The target is a CdiI immunity protein domain-containing protein from Streptomycetaceae.

Target sequence: MTAGGDGNREKHEAYGAREANENAVGGVRLVEDLVAQVPGFDDAYECHVFNEHGVLPHLFFWDVVQDTVRSYLGEGEPDGADWRRVLAFLEEETRRCAPGAIEVIVTSFLDDLPYMGEPGYGIEARLGPAMKERYLQLRPWYEV

Starting minibinder sequence: MSERLREFMERYGIDPDSPEGRALIALDNYSPRSEELVDALVEVFEQGTDERDGIRLVLRAGEEEGFSPEETVFLLRVFLHVYRALRR

The two are predicted to dock like this:
């Protein structure tokens, strides 16, 4: 039990459940908006939903990062997503900073981009200003 | 620092002053459930899976153990950082 200072577990749980629901909705909406607006993710989305019995945004975005970097390197599938369109979509979503969605973008896209010395690291130079700002805040504490 | 985390860091040769060591110490002090968060992290590494499956395991642990969304995301960030550091 996580009791607040007043000891009312029911109020605390209701508040936490509402906030968690808003965050979960935001991440799932981000995935669905990406699939709707950027061609190339329909098959990945269908496989993901089948395999996970729903949408796990942080896991789906691992696949998004991989596909985006492959596209940047010229190694994407013929019907795969275009990295320029992915970055443009995510730049706008980062500016909106919606609850849940921003956590997926920061943790499961930006933080998961290639490190210096890895293939595709150059994609960081293509980030728009909103994503670049977030990206630079992440990398100082991860890169010595 | 908890004994479980100290043993993990020694086993993998993680310097407490390294970025990955600092991340692990931050996890150990993140919330009242930090002992459970550390246990979950260690269990994911003990399963010996690739990065993608590790992400799935972290997310499922968050659901199964009832971690808050904030706790789950922080655990995920620490997992990714440590995993990549150990892969180097």
């Amino acid at each position: 039990m996580t009791a607040g200072g007043d000891g009312n577990r029911e109020k605390h749980e209701a508040y936490g459940a509402r906030e968690a629901n808003e965050n979960a909705v935001g991440g799932v909406r981000l995935v669905e908006d990406l699939v709707a607006q950027v061609p190339g993710f329909d098959d990945a989305y269908e496989c993901h939903v089948f395999n996970e019995h729903g949408v796990l945004p942080h896991l789906f975005f691992w696949d998004v990062v991989q596909d985006t970097v492959r596209s940047y390197l010229g190694e994407g599938e013929p019907d795969g997503a275009d990295w320029r369109r992915v970055l443009a979509f995510l730049e706008e979503e980062t500016r909106r900073c919606a609850p849940g969605a921003i956590e997926v973008i920061v943790t499961s896209f930006l933080d998961d981009l290639p490190y210096m010395g890895e293939p595709g690291y150059g994609i960081e130079a293509r980030l728009g200003p909103a994503m670049k700002e977030r990206y630079l805040q992440l990398r100082p504490w991860y890169e010595v | 620092m908890s004994e479980r985390l100290r043993e993990f860091m020694e086993r993998y040769g993680i310097d407490p002053d390294s970025p990955e060591g600092r991340a692990l110490i931050a996890l150990d002090n993140y919330s009242p459930r930090s002992e459970e968060l550390v246990d979950a992290l260690v269990e994911v590494f003990e399963q010996g899976t690739d990065e993608r499956d590790g992400i799935r395991l972290v997310l499922r642990a968050g659901e199964e153990e009832g971690f808050s969304p904030e706790e789950t995301v922080f655990l995920l960030r620490v997992f990714l950082h440590v995993y990549r550091a150990l892969r180097r």

All structures here are computer models, and all effects on binding are predicted from them rather than measured.

Trial 1 makes two swaps in the binder, Glu51→Gln in helix 4 and His81→Ile in helix 5, and predicted affinity is higher. Glu51 sits near the like-charged target Asp112, whereas neutral Gln51 hydrogen-bonds to it and packs against target Trp62. Relief of this repulsion may outweigh the loss of position 81's contact with target Tyr142 and of hydrogen bonds from binder Arg84 to the target backbone. Both swaps are kept.

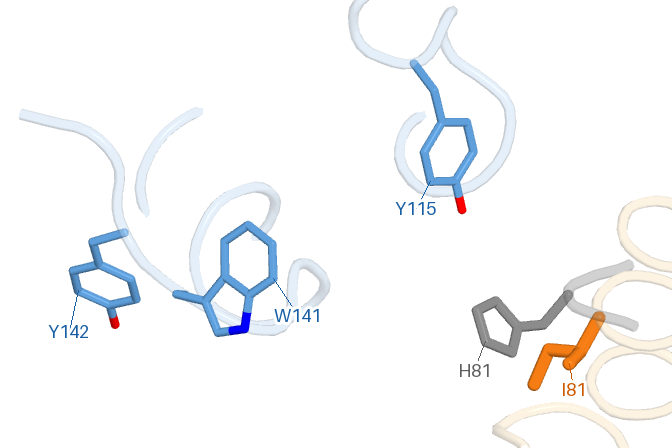
His81→Ile is shown near target Tyr115, Trp141 and Tyr142, with the old side chain gray, the new one orange and target residues blue. These views use one predicted model apiece and draw its polar contacts as dashes; a bond that most other predictions lack is treated as absent in the text.

Trial 2 adds Leu76→Phe and Arg84→Pro in helix 5, which are predicted to weaken binding greatly. Phe76 still meets target His58 and Thr107 and also reaches Ser108. Proline, however, gives up Arg84's salt bridges to target Asp112 and Glu118 and its packing against Tyr115, and may distort the helix. The running best stands.

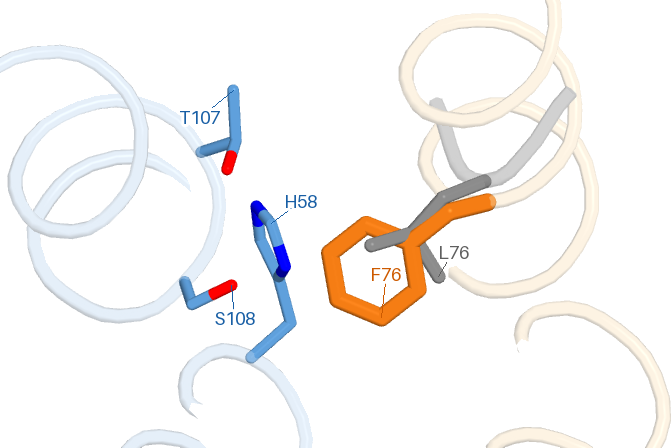
Leu76→Phe is shown beside target His58, Thr107 and Ser108.

In trial 3, Arg60→Lys in helix 4 joins Leu80→Glu and Arg87→Glu in helix 5, and predicted binding is improved. The contacts do not explain this: position 60 loses its salt bridge and hydrogen bond to target Glu52, position 87 loses its bridge to target Glu118, and Glu80 brings negative charge near target Asp112. All three swaps enter the running best.

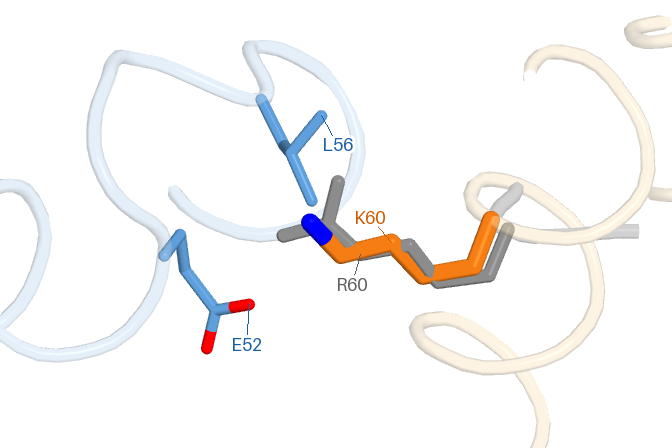
Arg60→Lys appears with target Glu52 and Leu56.

Trial 4 introduces Arg52→Tyr and Arg56→Leu in helix 4, and predicted affinity is much lower. In the running best, Arg52 lies against target Leu59 and Trp62 and pairs with Asp63, while Arg56 pairs with target Glu52. The variant cannot be placed reliably on the target, plausibly because neither neutral replacement can complement those acids.

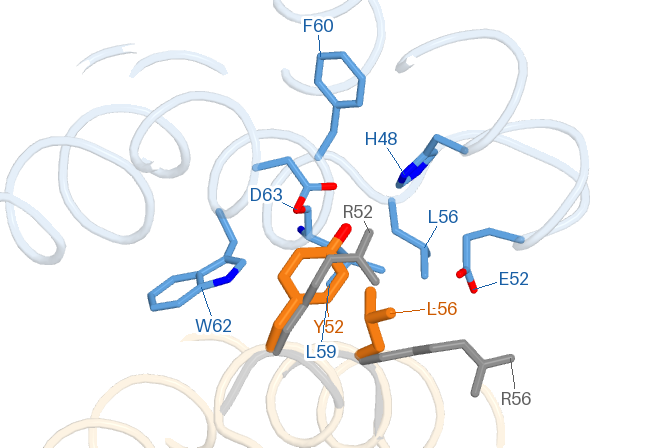
Arg52→Tyr and Arg56→Leu are overlaid on the earlier pose, near target Glu52, Leu59, Trp62 and Asp63.

With Gln51→Pro in helix 4 and Arg77→Phe in helix 5, trial 5 is predicted to diminish binding sharply. The original residues rest against target Trp62 and Thr107, respectively, but the variant has no dependable modelled position. Proline may disturb the local backbone, although the two effects cannot be separated.

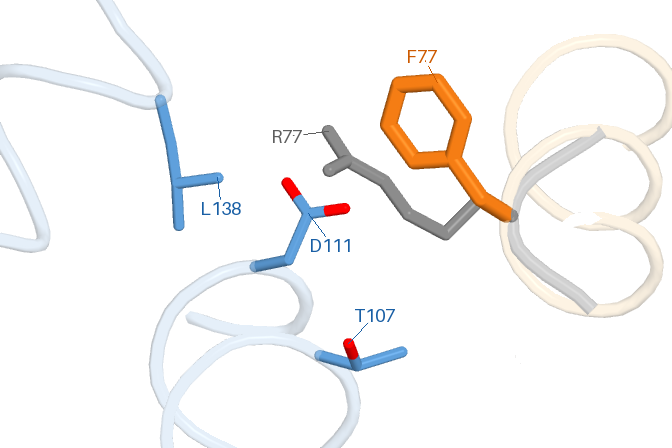
Arg77→Phe is superimposed on the earlier pose beside target Thr107, Asp111 and Leu138.

Trial 6 pairs Arg33→Ala in a binder loop with Arg52→Ala, and predicted binding is greatly reduced. Where the variant sits is uncertain. Arg33 has no lasting contact with the target, so removing Arg52's packing and its salt bridge to target Asp63 is the more direct explanation.

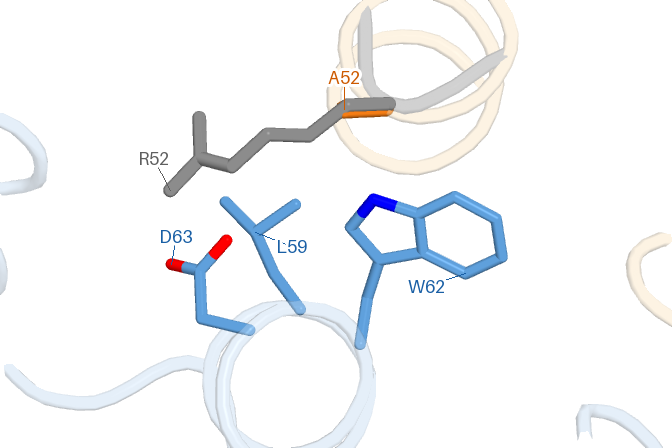
Arg52→Ala is drawn in the earlier pose with target Leu59, Trp62 and Asp63.

Trial 7 combines Arg52→Tyr with Leu59→Asn, also in helix 4, and predicted affinity is far lower. Binder Leu59 normally nestles against target Leu56, His58 and Leu59, a largely nonpolar patch that probably suits asparagine poorly. The charge at position 52 is also gone, and no reliable binding arrangement emerges.

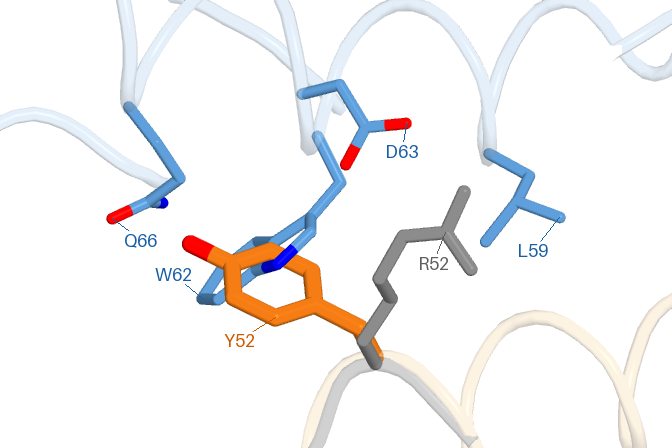
Arg52→Tyr is laid onto the earlier pose near target Leu59, Trp62, Asp63 and Gln66.

The swaps of trial 8, Arg33→Asn and Glu80→Tyr, are predicted to weaken binding markedly. Yet Tyr80 removes a like-charge pairing, packs against target Thr107 and Asp111, and hydrogen-bonds to target Ser108. Binder Arg77 does lose its packing against target Thr107, but the contacts offer little explanation overall. An indirect role for Arg33 remains possible.

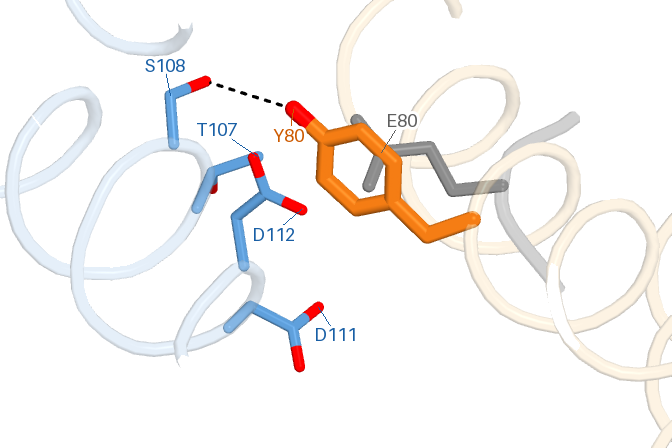
Glu80→Tyr is shown among target Thr107, Ser108, Asp111 and Asp112.

In trial 9, with Glu36→Ile in helix 3 and Pro69→Leu in helix 5, predicted binding is reduced. Position 36 has no persistent target contact either way, while position 69 moves from target Ala20 to Asn23. Compact, rigid proline may fit this spot better. The design from trial 3 remains the running best.

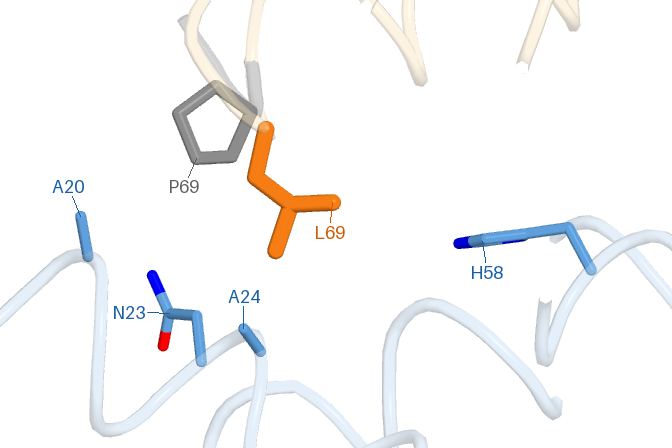
Pro69→Leu appears beside target Ala20, Asn23, Ala24 and His58.

Trial 10 makes the single swap Asn29→Glu in helix 2, which is predicted to strengthen binding. Neither side chain touches the target consistently, so the contacts supply no reason. Glu29 is carried forward.

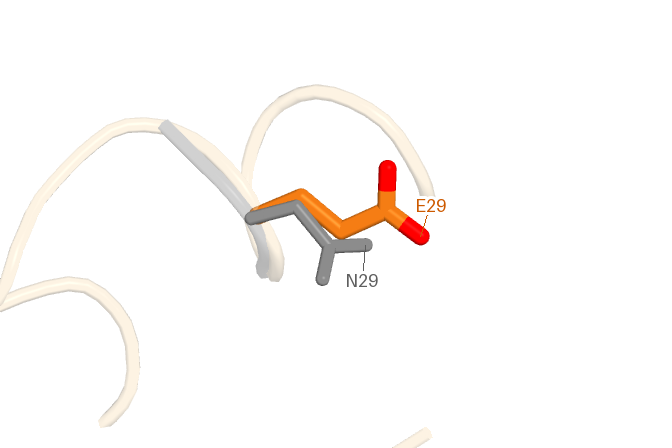
Asn29→Glu is shown, with no target residue close enough to draw.

Trial 11 restores a starting residue through Gln51→Glu, and predicted affinity is much lower. Glutamine packs against target Trp62, whereas glutamate only grazes it. Since the two are nearly the same size, the likely cause is negative charge, in a region that includes target Asp112. Gln51 stays.

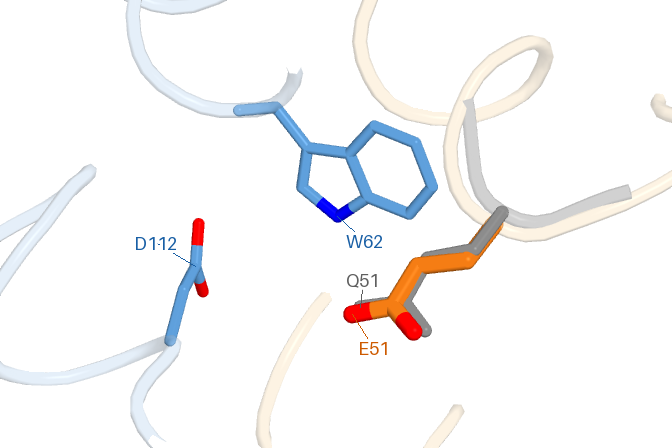
Gln51→Glu is drawn with target Trp62 and Asp112.

Pro69→Ser and Val73→Pro, both in helix 5, make up trial 12 and are predicted to diminish binding substantially. Ser69 trades packing against target Ala20 for glancing contacts. Pro73 keeps valine's contact with target Glu103 and adds Thr107, but proline cannot donate a backbone hydrogen bond and may bend the helix.

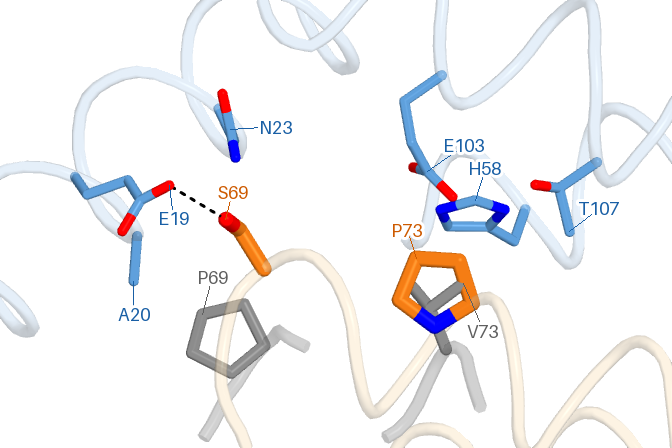
Val73→Pro and Pro69→Ser are shown near target Ala20, Asn23, Glu103 and Thr107.

Trial 13 places Glu80→Lys and Tyr83→Phe in helix 5 and is predicted to boost binding. Glu80 faces the like charges of target Asp111 and Asp112; Lys80 instead packs against Asp112, forms a salt bridge with it and hydrogen-bonds to the backbone of target Thr107. Binder Arg77 also gains a hydrogen bond to that threonine. Position 83 has no regular target contact, so the charge reversal is the likelier contributor, though it is not tested alone. This becomes the running best.

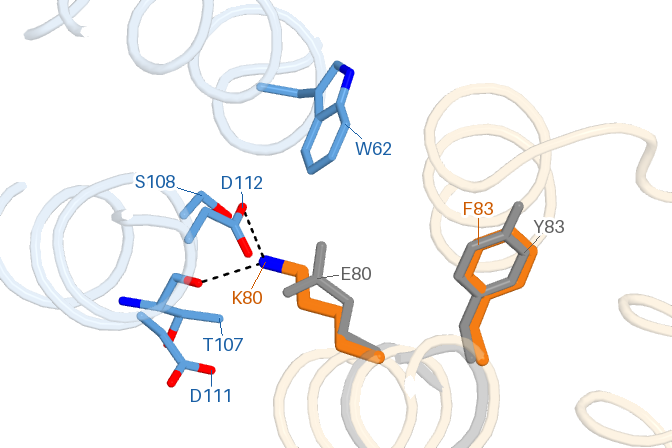
Glu80→Lys and Tyr83→Phe appear with target Trp62, Thr107, Asp111 and Asp112.

Trial 14 tries Arg52→Ile and Arg56→Tyr with Arg88→Phe at the binder's C-terminus, and predicted binding is sharply reduced. Ile52 still packs against target Leu59 and Trp62, but Tyr56 only brushes the target, Phe88 finds no stable partner and the binder shifts. The salt bridges to target Asp63 and Glu52 vanish, suggesting that nonpolar contact alone is insufficient here.

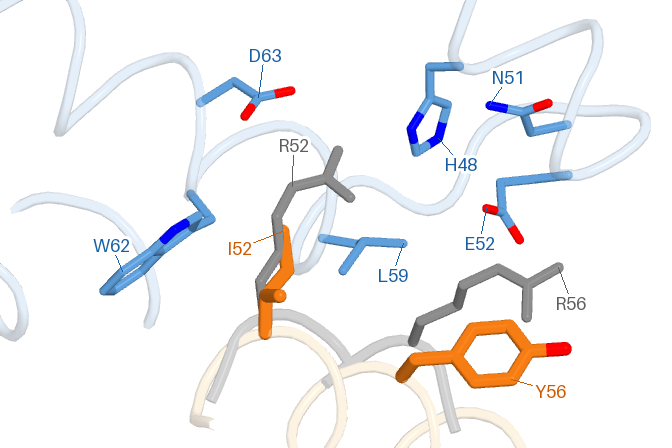
Arg52→Ile and Arg56→Tyr are drawn beside target Glu52, Leu59, Trp62 and Asp63.

After Arg77→His and Arg84→Glu in trial 15, predicted affinity is lower. The shorter histidine loses a salt bridge to target Glu103 and the hydrogen bond to Thr107. Glu84 gives up target Tyr115 and Glu118 and sits near acidic Asp112. Both swaps probably worsen the charge match.

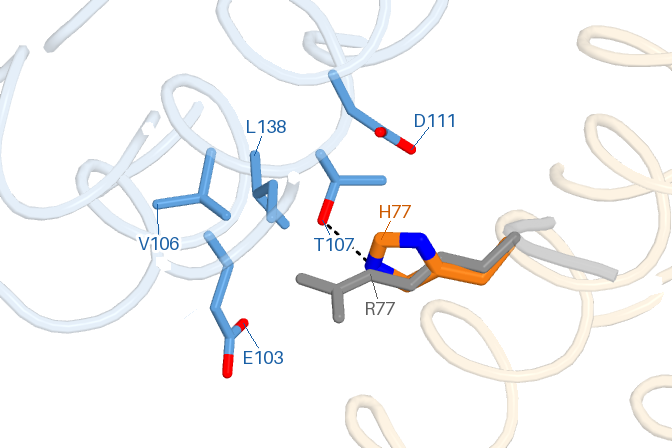
Arg77→His is shown near target Glu103, Thr107 and Asp111.

Trial 16 makes the reversion Lys60→Arg, and predicted binding is essentially unchanged. Lysine only skims target Glu52, while arginine regains a salt bridge to it and a hydrogen bond to its backbone. These bonds apparently bring little net benefit, and the running best keeps Lys60.

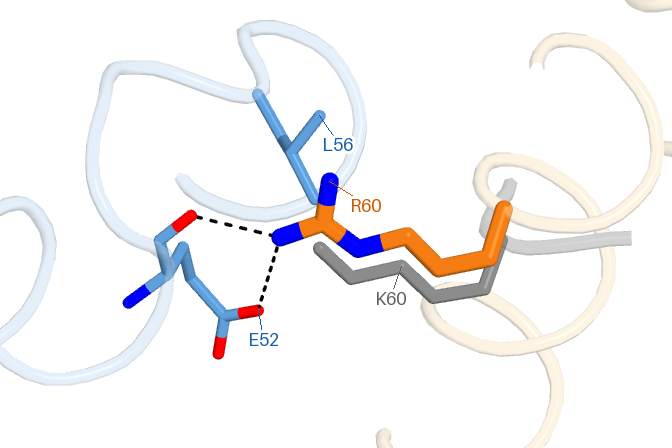
Lys60→Arg is drawn next to target Glu52 and Leu56.

In trial 17, Lys80→Gly and Arg88→Val are predicted to weaken binding greatly. Position 88 has no sustained target contact before or after. Glycine removes Lys80's interactions with target Thr107 and Asp112 and may loosen helix 5, making it the likelier cause.

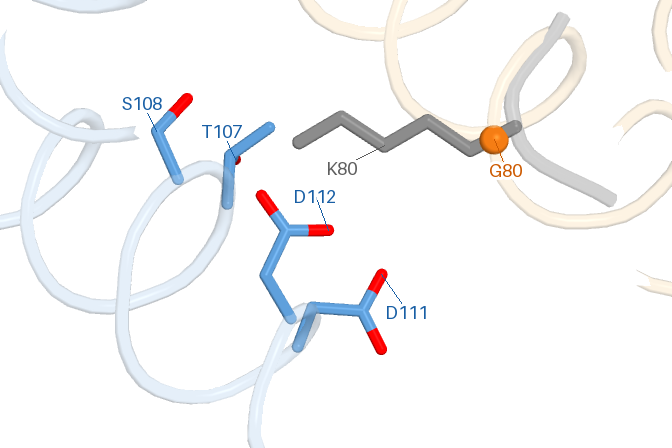
Lys80→Gly appears among target Thr107, Ser108, Asp111 and Asp112.

Trial 18 couples Lys80→Arg with Arg84→Leu, and predicted binding is reduced. Arg80 preserves lysine's contacts and adds a salt bridge to target Asp111, but Leu84 loses target Tyr115 and Glu118. That loss may outweigh the gains, even though binder Arg88 takes over the pairing with Glu118.

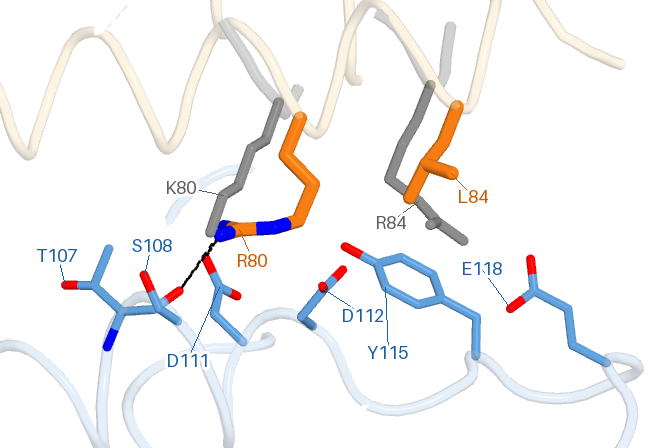
Lys80→Arg and Arg84→Leu are shown with target Asp111, Asp112, Tyr115 and Glu118.

Trial 19 brings together Lys60→Thr and Leu76→Phe, and predicted affinity is far lower. Thr60 loses only marginal contacts, and Phe76 still meets target His58 and Thr107. However, binder Leu59 parts from target Leu59, and binder Arg77 loses its hydrogen bond to target Thr107. The bulkier ring may disturb neighboring contacts, a reading consistent with trial 2, although neither trial isolates it.

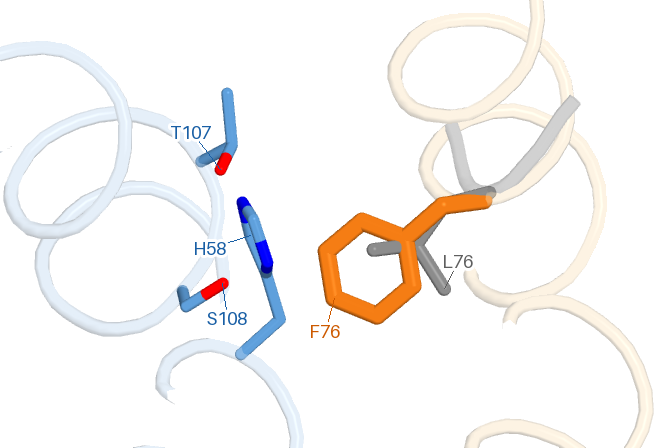
Leu76→Phe is drawn against target His58, Thr107 and Ser108.

The best design overall comes from trial 13, and its predicted affinity is much higher than that of the start. Its net swaps are Asn29→Glu, Glu51→Gln, Arg60→Lys, Leu80→Lys, His81→Ile, Tyr83→Phe and Arg87→Glu, and its interface is modelled with confidence.

Final sequence: MSERLREFMERYGIDPDSPEGRALIALDEYSPRSEELVDALVEVFEQGTDQRDGIRLVLKAGEEEGFSPEETVFLLRVFKIVFRALER

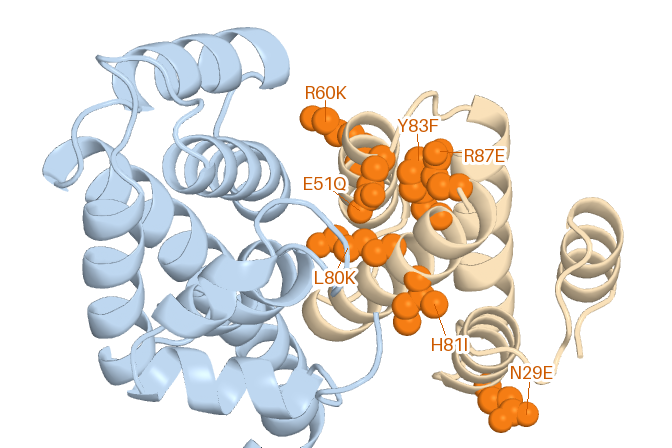
The final complex is shown with the target pale blue, the binder pale orange and side chains that differ from the start as orange spheres.

Against this target, the predictions favor two helices that combine nonpolar packing with positive charges facing its acids. On binder helix 4, this means neutral Gln51 against target Trp62, Arg52 and Arg56 paired with target Asp63 and Glu52, and aliphatic Ile55 and Leu59 over the patch formed by target His58, Leu59 and Trp62. On helix 5, compact Pro69 meets target Ala20, modestly sized Val73 and Leu76 cover target Thr107, and long, basic Arg77, Lys80 and Arg84 reach target Glu103, Asp112 and Glu118, respectively. Binder position 60 accepts lysine or arginine, and glutamate is preferred to asparagine at 29 for no evident reason. The predictions most directly disfavor glutamate at 51. Combined swaps also argue against removing the basic side chains at 52, 56, 77, 80 and 84, enlarging Leu76 to phenylalanine, or introducing proline or glycine into the contact helices.